Designing a minibinder for a UfSP1/2/DUB catalytic domain-containing protein

The target is a UfSP1/2/DUB catalytic domain-containing protein from Deuterostomia, possibly a single domain of it. However plausible they look, all structures and binding outcomes here are computed, not measured.

Target sequence: MVGTSFQARWTEEEKEEACLLRKMSLLSDVHRGLSFPGSPHRVALVSGSCLYFHYGCDGVDDRGWGCGYRTLQTLCSWLVSLADQQRVNPRPVPSVKEIQDSLVEMGDKPPSFAGSKDWIGTVEAALCLDHFYAVPGKLVHVPCGRELERELEALYGHFQGGGGPIMMGGDRDNSSKGLLGVCSGPTGHHLLVLDPHYYGRAGSLPKGELQTRGWVSWRGLESFEESSFYNLCLPQFWTKGSPPL

Starting design, 70 residues: MTIEEKLEAAKGDGDKLLAVIVKDAMSQKTPEEGIEKTLENSEGVIEKKQKLIMRVVLAHLAEREKERKR

The two are predicted to dock like this:
Amino acid sequence: MVGTSFQARWTEEEKEEACLLRKMSLLSDVHRGLSFPGSPHRVALVSGSCLYFHYGCDGVDDRGWGCGYRTLQTLCSWLVSLADQQRVNPRPVPSVKEIQDSLVEMGDKPPSFAGSKDWIGTVEAALCLDHFYAVPGKLVHVPCGRELERELEALYGHFQGGGGPIMMGGDRDNSSKGLLGVCSGPTGHHLLVLDPHYYGRAGSLPKGELQTRGWVSWRGLESFEESSFYNLCLPQFWTKGSPPL
Amino acid sequence: MTIEEKLEAAKGDGDKLLAVIVKDAMSQKTPEEGIEKTLENSEGVIEKKQKLIMRVVLAHLAEREKERKR
Repeated sequence: MVGTSFQARWTEEEKEEACLLRKMSLLSDVHRGLSFPGSPHRVALVSGSCLYFHYGCDGVDDRGWGCGYRTLQTLCSWLVSLADQQRVNPRPVPSVKEIQDSLVEMGDKPPSFAGSKDWIGTVEAALCLDHFYAVPGKLVHVPCGRELERELEALYGHFQGGGGPIMMGGDRDNSSKGLLGVCSGPTGHHLLVLDPHYYGRAGSLPKGELQTRGWVSWRGLESFEESSFYNLCLPQFWTKGSPPL
Repeated sequence: MTIEEKLEAAKGDGDKLLAVIVKDAMSQKTPEEGIEKTLENSEGVIEKKQKLIMRVVLAHLAEREKERKR
């Protein structure tokens, strides 16, 4: 196993990639201004700021395999944004390559995983959040889409406490996506979904067009696959709670 | 399929491993015994850091199952 020298090269490469990501003009907070479904009685939205990571945004053509990486990058961008506000030099959002290399270094994946087109899910995301930011990722297993409603109070608590984006994944047929909020009203319960499957250069569509095309949208609980399991990764860091790292 | 066969088929996919582990552990007579037995039987398929994460998930589900049955 290659020790600290391998990570030291990543430190300089990480600085370069953070600069490149900023130059790519990734859109922030693409959910702002989106209309709520109906007239909800209860709403909780992600607080703070995050960047919209999606297929191909950094030059890697990851269509068909990259949605978990992009969702994790969006989660990381929220943590980076908070550290910037607190004038702490945060670890930059990791690249797809850095995510893969770190999972190999942790012993989670074999060496052949680096450079592959293999998916990651919420378990890998939780490992990465701890590895890169010392933030625990709480995983919640939902046996099928019908049982998502049982998690609503946990989702409300997370966002009301000032938590960041949540990663939703699970079965490979249920592609990874971000959750930015939850609401409840006369038309039922909805999750605010940030969909990483848009393929294009960073900033190629304005926020309004992303919303109109449904790349960020409120989705009713009934729209999720009834027979498929879901896993949620909730980063355990809140702007309204006790200050963690 | 046996639990071992399901675990091997899911190897390398943490989310599928979690689903298999949850289903096996929650099918046991007592949730506490099921959790530890399932995690022990998963040794060589799940990595040590994954085991810690999965133990926390299983403990949470076991508590929620107890509350539902009351």

The binder rests on the target through helices 2 and 4. On helix 2, D15 hydrogen-bonds to target T122, V123 and N231, while A19 and V22 meet target F229 and H141. On helix 4, K49, I53 and V57 cover a hydrophobic patch formed by target L127 and L139. Each round mutates the best design so far, called the parent, and only an improvement replaces it.

1. Problem: What does G14L+K16R, in helix 2, do? Solution: It brings a large predicted loss. In the parent, the G14 backbone hydrogen-bonds to target E124, and K16 lies near the like-charged target R172. The variant has no reliable placement. Leucine may crowd a spot suited to glycine, while arginine keeps the positive charge.

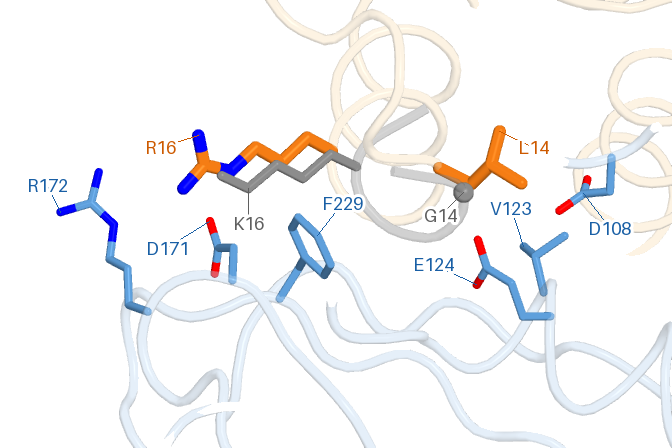
G14L+K16R near target E124 and R172, with old side chains gray, new ones orange and target residues blue. Dashes in these pictures mark polar contacts in a single prediction; only those that persist from model to model count as bonds in the text.

2. Problem: How does D15P+Q50W, spanning both helices, fare? Solution: Computed binding goes down sharply, leaving no dependable pose. Proline cannot reproduce the side-chain hydrogen bonds of D15, and tryptophan may be too bulky where Q50 bonds to target D108.

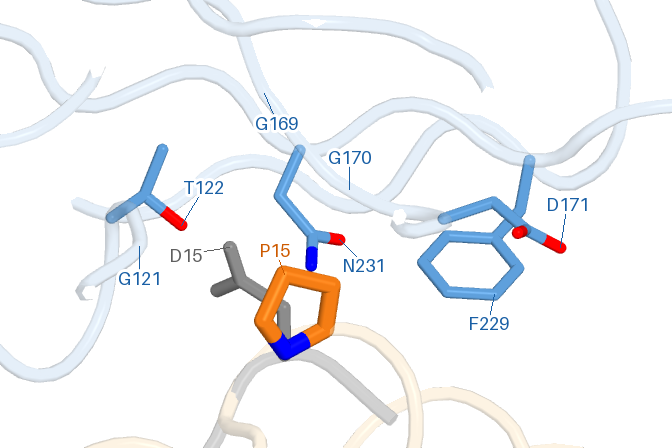
D15P overlaid on the parent's pose, near target T122 and N231.

3. Problem: What follows from G12R+D15E, around the start of helix 2? Solution: The pair badly underperforms in silico, and its position is uncertain. The parent's G12 makes a backbone hydrogen bond to target K109. Arginine could restrict that loop, or the longer acid could fit poorly in this setting.

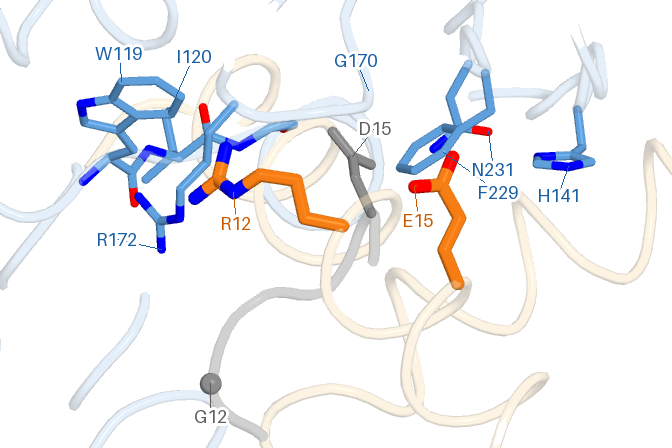
G12R+D15E overlaid on the parent's pose, near target G121, R172 and N231.

4. Problem: What about D13E+K49L, in the loop and helix 4? Solution: The variant is predicted to bind far more weakly. In the parent, D13 forms a salt bridge with target R172, and K49 leans on target L127. Both replacements look chemically reasonable, so these contacts do not explain why no convincing pose emerges.

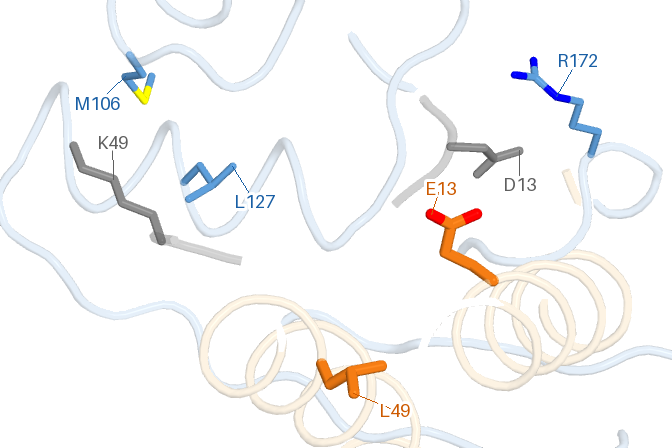
D13E+K49L overlaid on the parent's pose, near target R172 and L127.

5. Problem: How does D15V+R68S compare with the parent? Solution: The predicted loss is large, with no trustworthy placement. Serine removes a positive charge beside target R150, which should be harmless. Valine, unable to make the side-chain bonds to target T122 and V123, is the likelier cause.

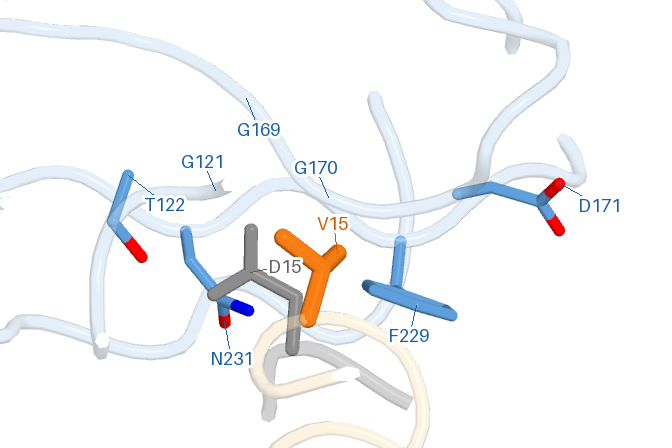
D15V overlaid on the parent's pose, near target G121, T122 and N231.

6. Problem: What happens with the loop mutations G12Q+D13K? Solution: Computed binding drops steeply, and the pose is unresolved. Lysine reverses the charge that pairs with target R172, and glutamine may disturb the backbone bond to target K109. Either could be responsible.

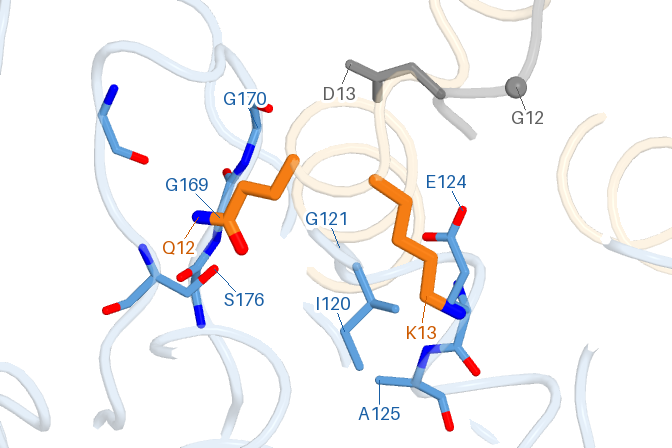
G12Q+D13K overlaid on the parent's pose, near target G121, E124 and N174.

7. Problem: What does L52M+R68K, in helix 4, do? Solution: It gives a predicted gain and becomes the parent. Position 52 has no lasting contact before or after, and K68 still sits near target R150. Elsewhere, binder K16 gains contact with target F229, while binder R64 loses its hydrogen bond to the target R150 backbone. These changes offer no clear explanation.

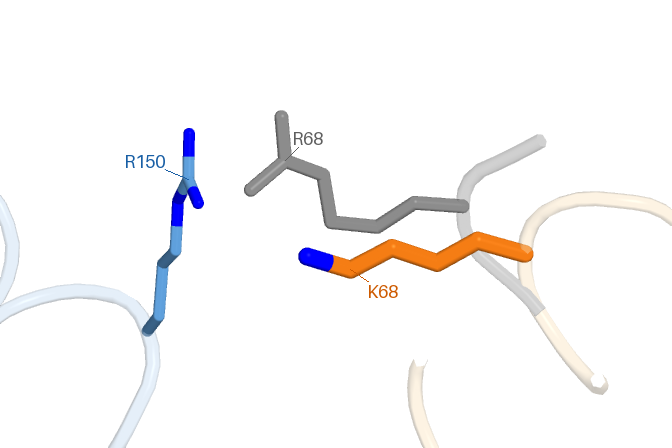
R68K beside target R150.

8. Problem: How does V22L+R64N, one mutation in each contacting helix, fare? Solution: It underperforms in silico. L22 keeps the contact with target H141, but the shorter, neutral N64 gives up a salt bridge to target E151. The binder shifts, and its E47 and Q50 lose packing against target D108 and V123, respectively. The missing charge pair plausibly contributes.

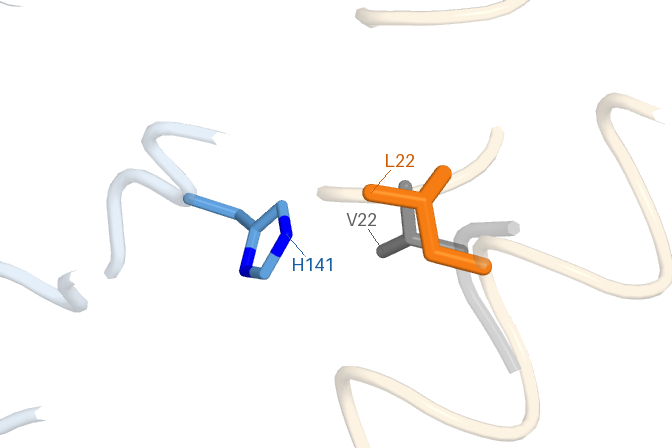
V22L beside target H141.

9. Problem: What comes of M52L+H60F, in helix 4? Solution: The variant is predicted to bind more tightly, so the parent is now the starting design plus H60F+R68K. The restored L52 still lacks a stable contact, and F60, like histidine, only grazes target K138. The contacts leave this gain unexplained.

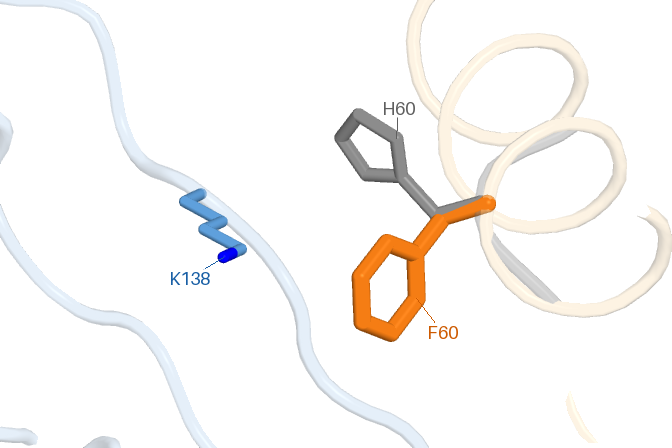
H60F beside target K138.

10. Problem: What is the effect of D15Y+Q50L? Solution: Computed binding falls far below the parent's, with no credible pose. Tyrosine may not fit where D15 bonds to target T122, V123 and N231, and leucine cannot keep the Q50 hydrogen bond to target D108.

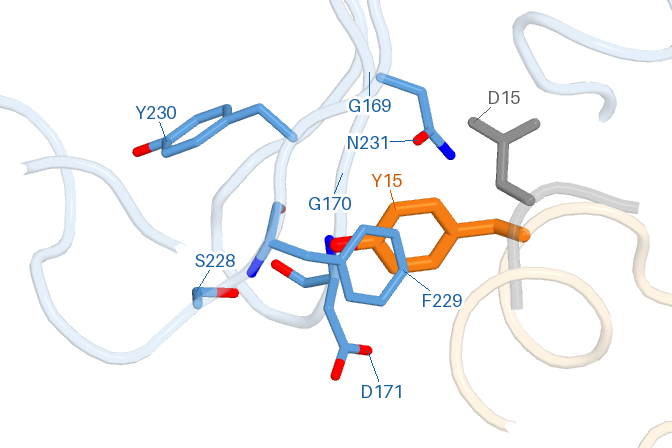
D15Y overlaid on the parent's pose, near target G169, F229 and N231.

11. Problem: How does I53M+R64W, in helix 4, perform? Solution: A large predicted loss results. M53 loses isoleucine's packing against target L127 and L139, and W64 loses the salt bridge to target E151. The binder moves, and new contacts, including its L18 against target V123 and N231, apparently fail to compensate.

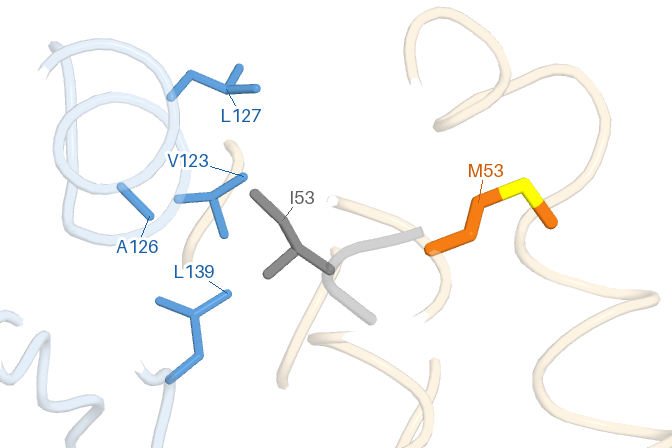
I53M near target L127 and L139.

12. Problem: What about G14L+Q50M, across the two helices? Solution: It underperforms severely in silico and cannot be placed reliably. The parent's G14 just brushes target V123 and E124, perhaps leaving little room for leucine. Methionine also lacks the amide with which Q50 bonds to target D108.

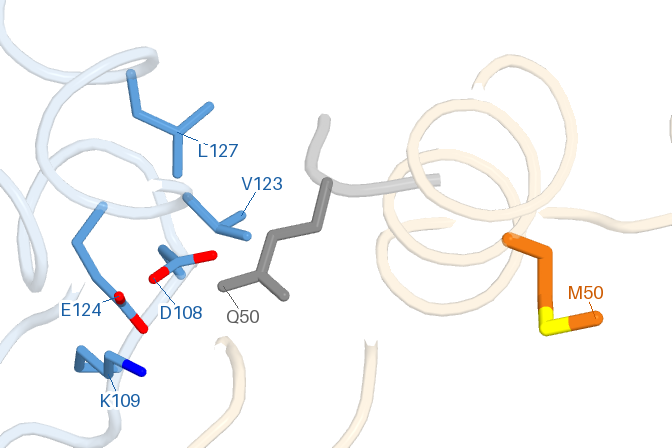
Q50M overlaid on the parent's pose, near target D108 and V123.

13. Problem: What does D15E+K16W, in helix 2, do? Solution: Computed binding goes up, and both mutations join the parent. E15 keeps hydrogen bonds to target T122 and N231, loses the one to target V123, and escapes the like charge of target E124. Whereas K16 only skims target D171 and F229, W16 lies against target R172, a good partner for an aromatic ring. The pose shifts: binder L18 meets target V123, and binder I46 meets target G107 and D108, while binder E47 and Q50 release that aspartate. Since D15E also appears in the loss of round 3, its effect may depend on its neighbours.

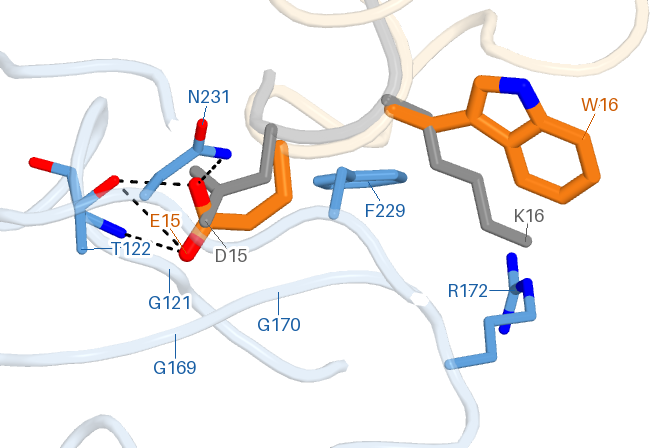
D15E+K16W near target T122, R172 and N231.

14. Problem: How does E15D+K49A, in helices 2 and 4, fare? Solution: It is predicted to bind much more weakly, with no settled pose. In this parent, K49 forms a salt bridge with target D108 and touches target V123, though it lies near target K109. Alanine cannot make that bridge, and aspartate may be too short for the shifted arrangement.

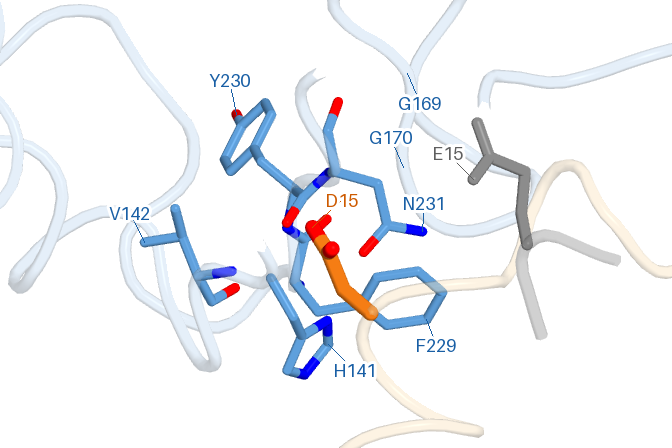
E15D overlaid on the parent's pose, near target G169, F229 and N231.

15. Problem: What happens with E15D+V45T, in helix 2 and a loop? Solution: The predicted loss is again large, and the placement unreliable. V45 has no persistent target contact, so suspicion falls on shortening the acid that reaches target T122 and N231, although threonine could also alter the loop.

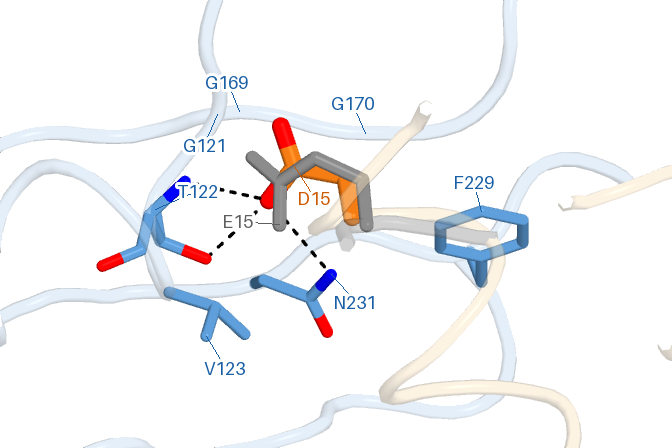
E15D near target T122, V123 and N231.

16. Problem: What follows from D13N+F60T, in a loop and helix 4? Solution: Computed binding goes down markedly. Position 13 trades a glancing contact with target R172 for one with target W119, and T60 loses the ring's packing against target H141 and P143. The binder shifts, gaining some contacts but losing those of its I46 with target G107 and D108. Removing the ring is a plausible cause, though not an isolated one.

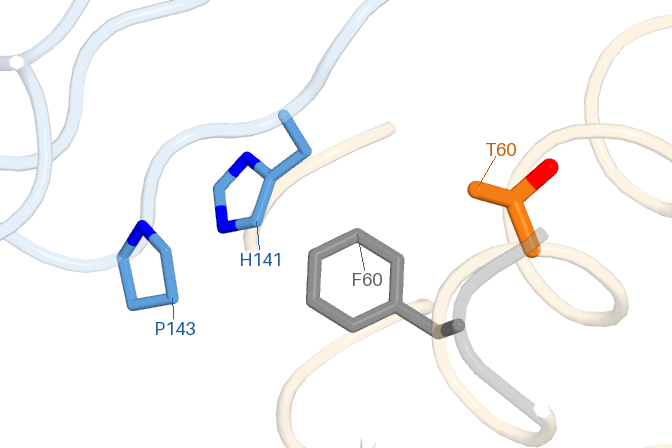
F60T near target H141 and P143.

The best design comes from round 13. It carries D15E+K16W+H60F+R68K and far outperforms the starting design in silico, with a confidently predicted interface.

Final sequence: MTIEEKLEAAKGDGEWLLAVIVKDAMSQKTPEEGIEKTLENSEGVIEKKQKLIMRVVLAFLAEREKEKKR

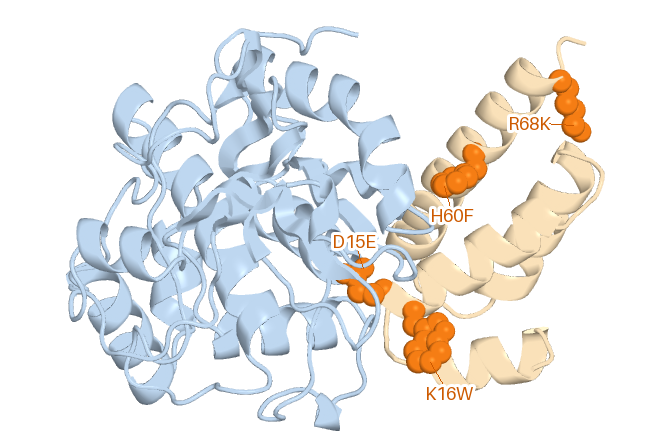
The final complex, with the target pale blue, the binder pale orange and side chains that differ from the start as orange spheres.

The predictions favor an acid at binder position 15 that hydrogen-bonds to target T122 and N231, preferably glutamate when binder W16 rests on target R172. They also favor broad hydrophobic coverage: binder L18, A19 and V22 meet target V123, F229 and H141, binder I46, L52 and V56 cover the patch around target L127 and L139, and an aromatic ring at binder position 60 lies on target H141 and P143. Binder K48 and K49 supply positive charges for target D130 and D108.

Because mutations come in pairs, the cautions are inferences. The predictions favor keeping binder G12 and G14, whose backbones bond to target K109 and E124, along with binder D13 and R64. They disfavor proline, valine or tyrosine at binder position 15, an uncharged residue at 49, and a small polar one at 60.